Side-chain changes in a nanobody directed at a cyclophilin-like domain

The surface covered by the nanobody on its target, a cyclophilin-like domain-containing protein, consisted mostly of β-strands. It was rich in aromatic side chains, interspersed with valines and with polar and charged groups.

Target sequence: MSLALIINGTTLHVTLANNSSAEELKKKLSSGNVTINMKDYSNFEKVGDLGFSLPTNDEDIHTDFGDLILYEGHYFVIYYDKNHWNFTKIGKIQNISQNELKKLLGSGNVTVTLKLGSN

Starting nanobody: QVQLQESGGGLVQAGGSLRLSCTTSGFDIEDYSMSWFRQAPGEEREFVGRILSGFDDTRYADSVKGRFTISRDNAKNTFYLQMNSLKTEDTAVYYCAASPGLGRVGYWGQGTQVTVSS

A model of the two together, with the target as the first chain:
């Protein structure tokens, strides 16, 4: 089960978590891609509003680069460094280093697109 | 160095209003989650409200919803709590707090006393 995360024309492959939050996100994406305008927070995460709510499955989670998080049911979060809080895991970006991810995301705002995985 | 300093506390009659200020330095409040907490004597510290500053997204404890409003002035690096329709149970020391990114409070102010008399 996979999604694609598109940032600045680069497609990253995402392994989805096995929970209802990820399953509902997958259902939303079957109706079309989702584009998210994201802001940088404290040099370890990008945060953007999905524009819709998903069920939450919050757990005590230590994040690292590549982790994709749902915060408060409607914020989509991309981690590029460590944090720790009560979060819902959505998935993890595969096959990228921390430095590559940071470079791709950039230092400020970034617009990203989620879509269902393809061939 | 991150610093937070509350001001604006005092004595006020029930039904009255107060505005608390939290002056910050050492960080850009736009990049932080900013929160208010309060602690009455003999009780645990209680969440009051927070703003995700970059989104202007506020959230309040049920006990204060509709009466308290959080705002900010980025030019002054200052974070506010407007408290209206005050009740005696609002009596507490009020703390501002900053969370680097989403999550746990990383920094606390020293607190300001609010006393609501009947």
């Amino acid at each position: 089960m996979s999604l694609a995360l598109i940032i600045n024309g680069t497609t990253l492959h995402v392994t989805l978590a096995n929970n209802s939050s990820a399953e509902e996100l997958k259902k939303k994406l079957s109706s079309g891609n989702v584009t998210i305008n994201m802001k940088d927070y404290s040099n370890f995460e990008k945060v953007g509003d999905l524009g819709f709510s998903l069920p939450t499955n919050d757990e005590d989670i230590h994040t690292d680069f590549g982790d994709l998080i749902l915060y408060e049911g409607h914020y989509f979060v991309i981690y590029y460094d460590k944090n720790h809080w009560n979060f819902t895991k959505i998935g993890k970006i595969q096959n990228i280093s921390q430095n590559e991810l940071k470079k791709l995301l950039g230092s400020g705002n970034v617009t990203v697109t989620l879509k269902l995985g393809s061939n | 160095q991150v610093q937070l300093q509350e001001s604006g506390g005092g004595l006020v009659q029930a039904g009255g209003s107060l505005r608390l200020s939290c002056t910050t330095s050492g960080f850009d409040i736009e990049d932080y989650s900013m929160s208010w907490f309060r602690q009455a004597p003999g009780e645990e510290r209680e969440f009051v409200g927070r703003i995700l500053s970059g989104f202007d997204d506020t959230r309040y404890a049920d006990s204060v919803k509709g009466r308290f409003t959080i705002s900010r002035d980025n030019a002054k690096n200052t974070f506010y709590l407007q408290m209206n329709s005050l009740k005696t149970e609002d009596t507490a020391v009020y703390y501002c707090a900053a969370s680097p990114g989403l999550g746990r409070v990383g920094y606390w102010g020293q607190g300001t006393q609010v006393t609501v008399s009947s």

All structures and binding outcomes described here were computed, and none came from an assay. Numbering is sequential along each chain and follows no antibody scheme.

In the starting model, the binder's CDR2 lay against target Lys39, Tyr41, Val47, Gly48 and Tyr75 and formed salt bridges with Glu72. Its CDR3 covered a neighbouring area that included target Glu45, Tyr71, Trp85 and Phe87. Each mutant was made from, and compared with, the best design so far, termed the incumbent.

1. Carrying L102Y, the binder was predicted to bind far worse than the incumbent. Leu102, in CDR3, had nestled among target Tyr41, Glu45, Val47, Tyr71, Val77 and Phe87, with backbone hydrogen bonds to Glu45 and Asn83. The mutant could not be placed reliably, so its contacts were unknown, but tyrosine may have been too long and rigid for this pocket.

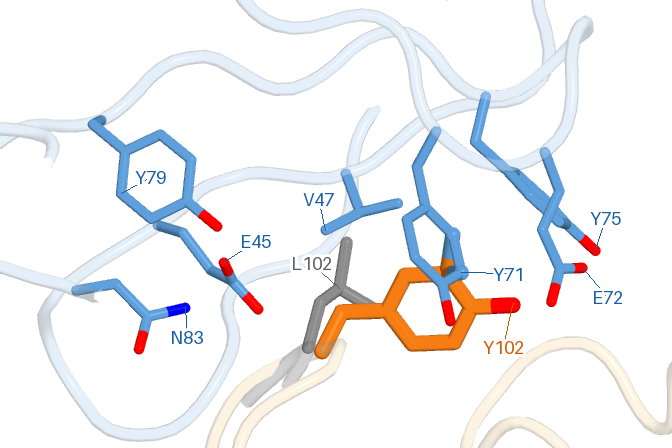
L102Y is shown near target Glu45, Val47, Tyr71 and Asn83, with the old side chain gray, the new one orange and target residues blue. These views use one predicted model apiece and draw its polar contacts as dashes; the text goes by what most predictions agree on, which may be fewer bonds.

2. Predicted binding under Y32W and G103L was impaired. Tyr32 in CDR1 had only grazed target Tyr41 and Ser42, as had Gly103 in CDR3 at target Trp85. Both changes added bulk, possibly more than the interface could accommodate, but no dependable model of the complex emerged to show whether either was responsible.

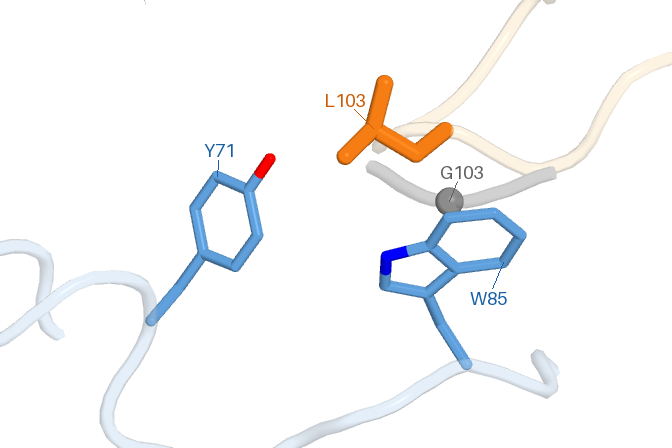
G103L is shown beside target Tyr71 and Trp85.

3. The binder bearing P100I and G103L was expected to hold the target less well than the incumbent. Both CDR3 positions exchanged glancing contacts for closer ones, Ile100 with target Phe44 and Leu103 with target Tyr71, Trp85 and Phe87. However, binder Leu102 lost its packing against target Val77 and Phe87 and its backbone hydrogen bond to Asn83. The added hydrophobic contact apparently came at the cost of unseating a neighbour.

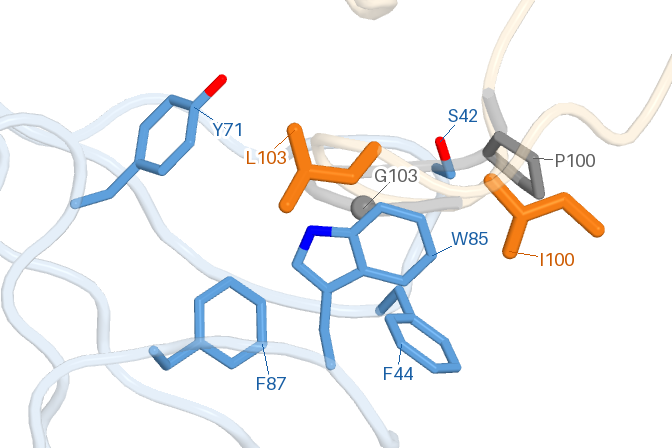
P100I and G103L are shown with target Phe44, Tyr71, Trp85 and Phe87.

4. For L102Q, the prediction was that binding fell. Glutamine kept the backbone hydrogen bonds to target Glu45 and Asn83 and added a side-chain bond to Glu45, but it lacked leucine's contacts with target Tyr41 and Val77. The extra bond probably did not repay the lost packing and the burial of a polar amide.

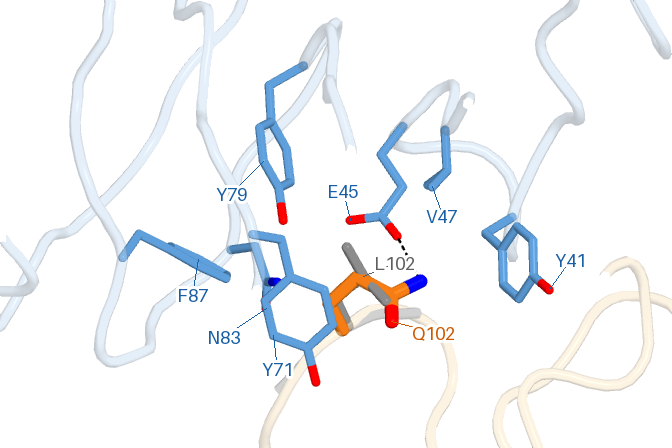
L102Q is shown among target Tyr41, Glu45, Val47, Tyr71 and Phe87.

5. Carrying S99A and P100E, the binder was predicted to bind much like the incumbent, which was retained. At CDR3 position 99, neither serine nor alanine made lasting contact, while Glu100 merely brushed target Ser42 and Phe44, as proline had. Such light involvement may explain why even a new charge was tolerated.

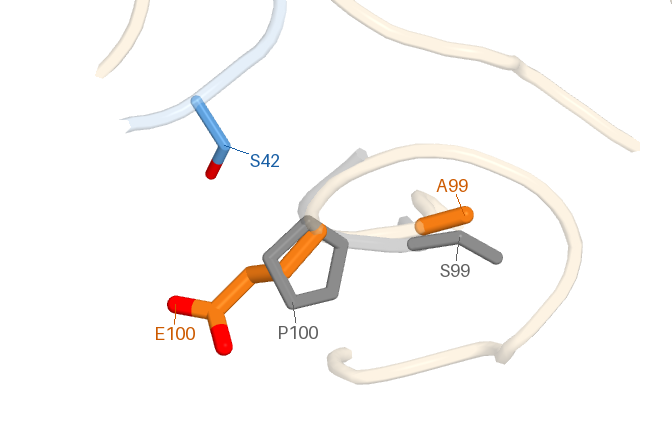
S99A and P100E are shown with target Ser42.

6. Computed binding under S33T and R104P was greatly improved, and this mutant became the incumbent. Thr33 in CDR1 skimmed target Tyr41 as serine had, and Pro104 in CDR3 took over arginine's contact with target Trp85. Elsewhere, binder Gly54 gained a backbone hydrogen bond to target Lys39. These small differences did not account for so large a gain. Proline may have stiffened the loop while resting against the indole ring, but neither change was tested alone.

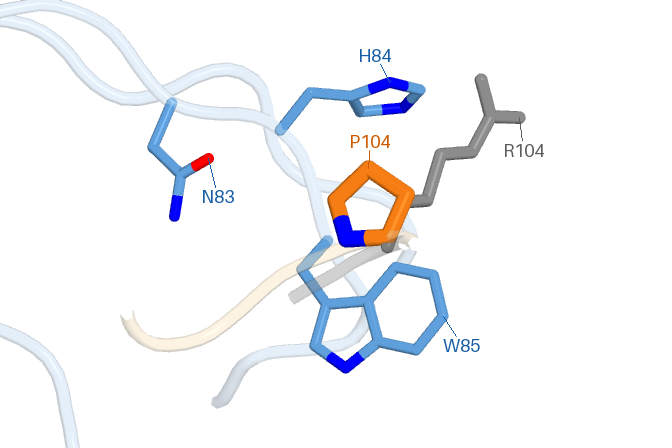
R104P is shown beside target Asn83, His84 and Trp85.

7. The binder bearing R59S and L102V was expected to hold the target far less well than the incumbent. In CDR2, Ser59 gave up arginine's packing and salt bridge with target Glu72. Val102 preserved the backbone hydrogen bonds but packed only against target Tyr71 and Phe87, suggesting that it was too short to fill the space toward Tyr41, Glu45 and Val47. Either loss could have contributed.

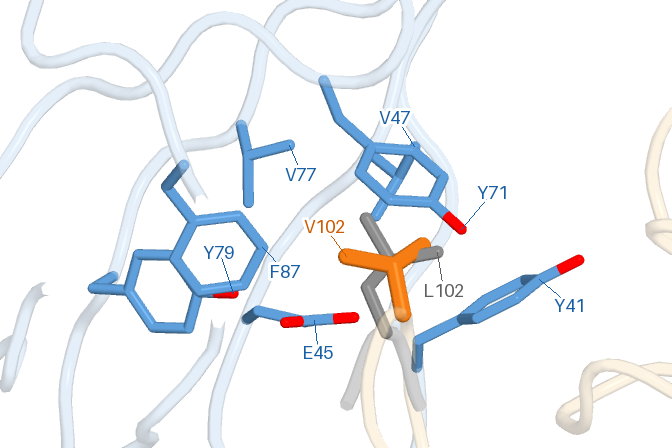
L102V is shown among target Tyr41, Glu45, Val47, Tyr71 and Phe87.

8. For L102T with G103R, the prediction was that binding fell sharply. Thr102 formed side-chain hydrogen bonds to target Glu45, Tyr79 and Asn83, but lost leucine's packing against Tyr41 and Val47 and the backbone bond to Asn83. Arg103 leaned on target Phe44, whereas glycine had lightly touched Asn83, His84 and Trp85. Binder Gly54 also lost its bond to target Lys39, and binder Arg59 its packing against target Glu72. Polar bonds again seemed a poor substitute for hydrophobic fit, although the arginine may have shared responsibility.

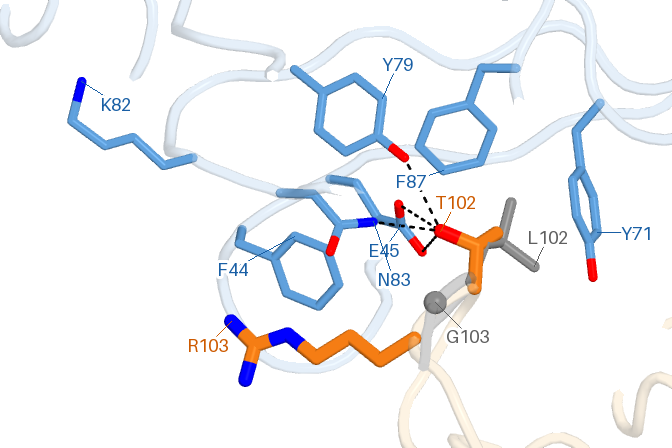
L102T and G103R are shown with target Phe44, Glu45, Tyr79 and Asn83.

9. Carrying G103V, the binder was predicted to bind far worse than the incumbent. Valine rested against target Trp85, which glycine had only brushed. Binder Leu102 gained a backbone hydrogen bond to target Tyr71, but lost that to Asn83 along with its packing against Phe87. This isolated change suggested that glycine's small size or backbone freedom allowed the adjacent leucine to seat fully.

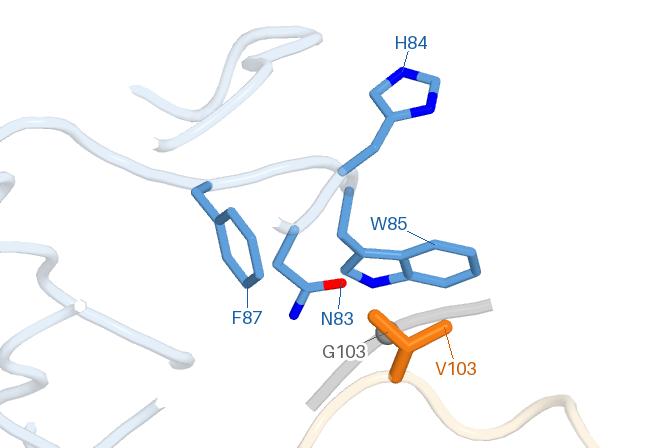
G103V is shown with target Asn83, His84, Trp85 and Phe87.

10. Modelled binding under R50I and L102Y was severely impaired. Isoleucine could not reproduce the salt bridge between CDR2 Arg50 and target Glu72, and tyrosine again replaced the pocket-filling leucine. No trustworthy bound arrangement was obtained. Because L102Y alone had been very damaging in the starting design, the cost of R50I remained unknown.

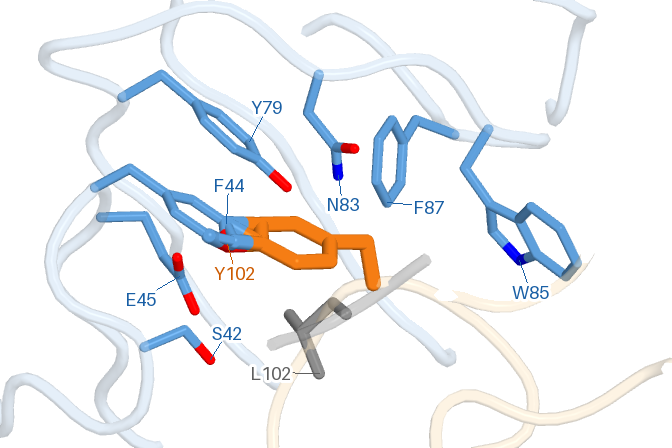
L102Y is shown near target Phe44, Glu45, Trp85 and Phe87.

11. The binder bearing M34I was expected to hold the target better than the incumbent, and replaced it. Neither methionine nor isoleucine at this CDR1 position made persistent contact with the target. Nearby, however, binder Asp31 now packed against target Ser42, and binder Thr33 hydrogen-bonded to target Tyr41. Position 34 usually points into a nanobody's core, so the β-branched side chain may have adjusted the loop from within.

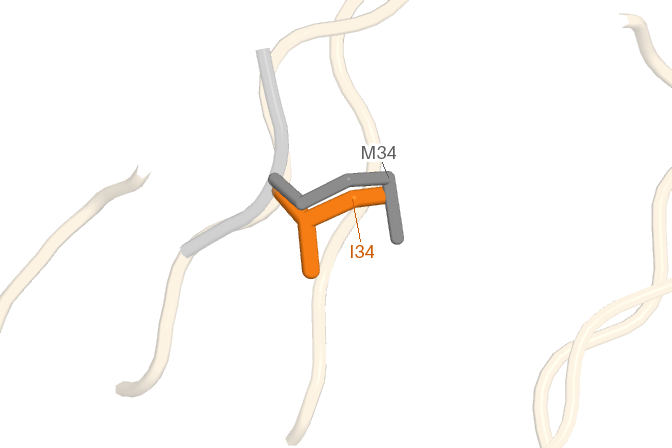
M34I is shown with no target residue close enough to be drawn.

12. For Y32L with L102E, the prediction was that binding dropped steeply. In the incumbent, Tyr32 made a backbone hydrogen bond to target Tyr41, and Leu102 filled its pocket. The mutant's placement was too uncertain to assign contacts. Burying a carboxylate among hydrophobic residues and beside target Glu45 would plausibly be costly, though an effect of Y32L could not be excluded.

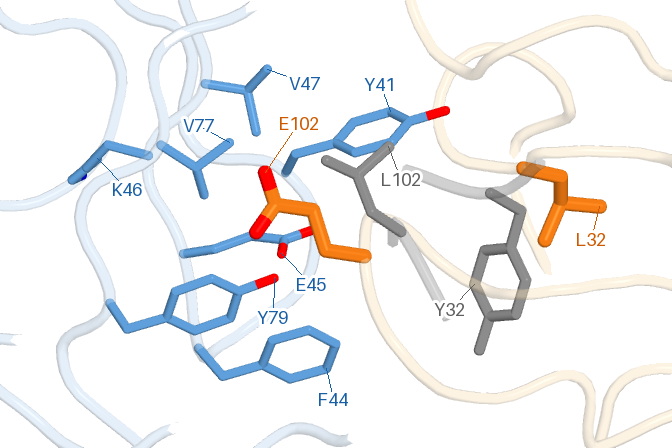
Y32L and L102E, laid onto the earlier design's pose, are shown with target Tyr41, Phe44, Glu45 and Val47.

13. Carrying G54I and F55Y, the binder was predicted to bind better than the incumbent, and both CDR2 changes were kept. Ile54 retained glycine's backbone hydrogen bond to target Lys39 and added packing against Lys39, Tyr41 and Val47. Tyr55 relinquished phenylalanine's contact with target Tyr41, stayed against Lys39, Val47 and Tyr75, and hydrogen-bonded to the Val47 backbone. Binder Asp31 and Thr33 also gained backbone bonds to target Ser42 and Tyr41, respectively. The pair appeared complementary, with isoleucine covering nonpolar surface and the tyrosine hydroxyl finding a partner, but their contributions were not separated.

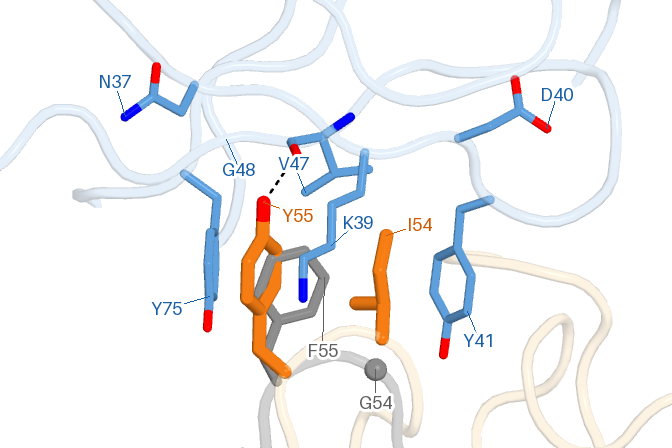
G54I and F55Y are shown with target Lys39, Tyr41, Val47 and Tyr75.

14. Computed binding under Y55W and R59F was greatly impaired. Trp55 kept tyrosine's packing and extended it to target Gly48, but lost the hydrogen bond to the Val47 backbone. Phe59 pressed against target Glu72, which Arg59 by now only grazed, and binder Asp57 no longer lay near that like charge. The missing bond, or a nonpolar ring set against a carboxylate, may have outweighed any relief of repulsion.

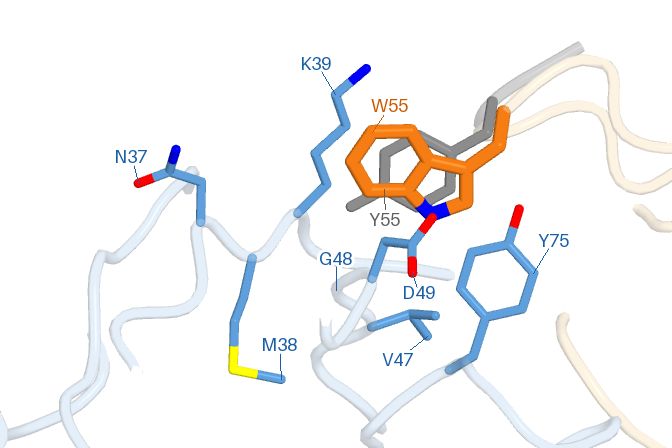
Y55W is shown with target Lys39, Val47, Gly48 and Tyr75.

15. The binder bearing T33F was expected to hold the target much more weakly than the incumbent. Phenylalanine lay against target Tyr41 but forfeited threonine's side-chain and backbone hydrogen bonds to it. Binder Asp31 lost its bonds and packing with target Ser42, forming instead a salt bridge with target Lys39. The large ring probably displaced CDR1 from its hydrogen-bonded position.

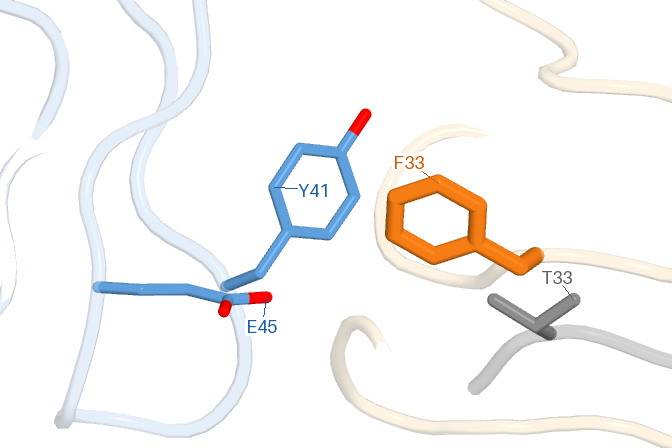
T33F is shown beside target Tyr41 and Glu45.

16. For L52W with D57F, the prediction was that binding fell sharply. In CDR2, Trp52 kept leucine's contact with target Tyr71 but not Tyr75. Phe57 packed against target Glu72 and Tyr75, removing aspartate's charge repulsion with the former but also its hydrogen bond to the latter. Binder Arg50 lost its salt bridge to target Glu72, Ile54 its backbone bond to target Lys39, and Leu102 its contact with target Val47. Such dispersed losses suggested that the added bulk had shifted the binder.

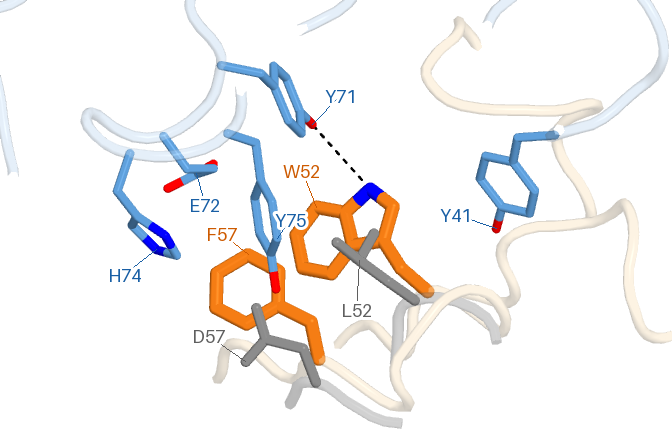
L52W and D57F are shown with target Tyr71, Glu72, His74 and Tyr75.

The best design overall was mutant 13, which combined S33T, M34I, G54I, F55Y and R104P. It was predicted to bind far better than the starting nanobody, and its interface was modelled with confidence.

Final sequence: QVQLQESGGGLVQAGGSLRLSCTTSGFDIEDYTISWFRQAPGEEREFVGRILSIYDDTRYADSVKGRFTISRDNAKNTFYLQMNSLKTEDTAVYYCAASPGLGPVGYWGQGTQVTVSS

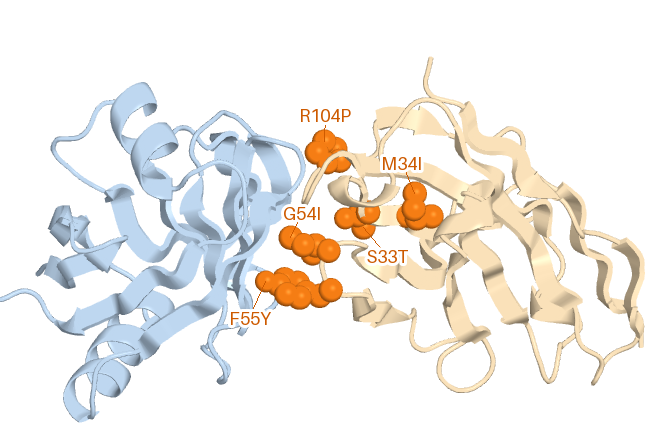
The final complex is shown with the target pale blue, the binder pale orange and the side chains that differ from the start as orange spheres.

Taken together, the predictions favored leucine at binder position 102, filling the pocket lined by target Tyr41, Glu45, Val47, Tyr71, Val77 and Phe87. Beside it they favored glycine at 103 and, in combination with Thr33, proline at 104 against target His84 and Trp85. In CDR1 they favored a small hydrogen-bonding side chain at 33 and isoleucine at 34, with binder residues 31 to 33 bonded along target Tyr41 and Ser42. In CDR2 they favored aliphatic Ile54 paired with Tyr55 over target Lys39 and Val47. The best design also retained Arg50 opposite target Glu72, and Leu52 and Asp57 against target Tyr75, although none of these was changed alone.

The predictions disfavored every mutant with an aromatic, shorter, polar or charged residue at binder position 102, or with a side chain at 103. They also disfavored phenylalanine at 33 and the paired aromatic changes L52W with D57F and Y55W with R59F. On this surface, added bulk appeared useful only where it left the leucine seated and the surrounding hydrogen bonds intact.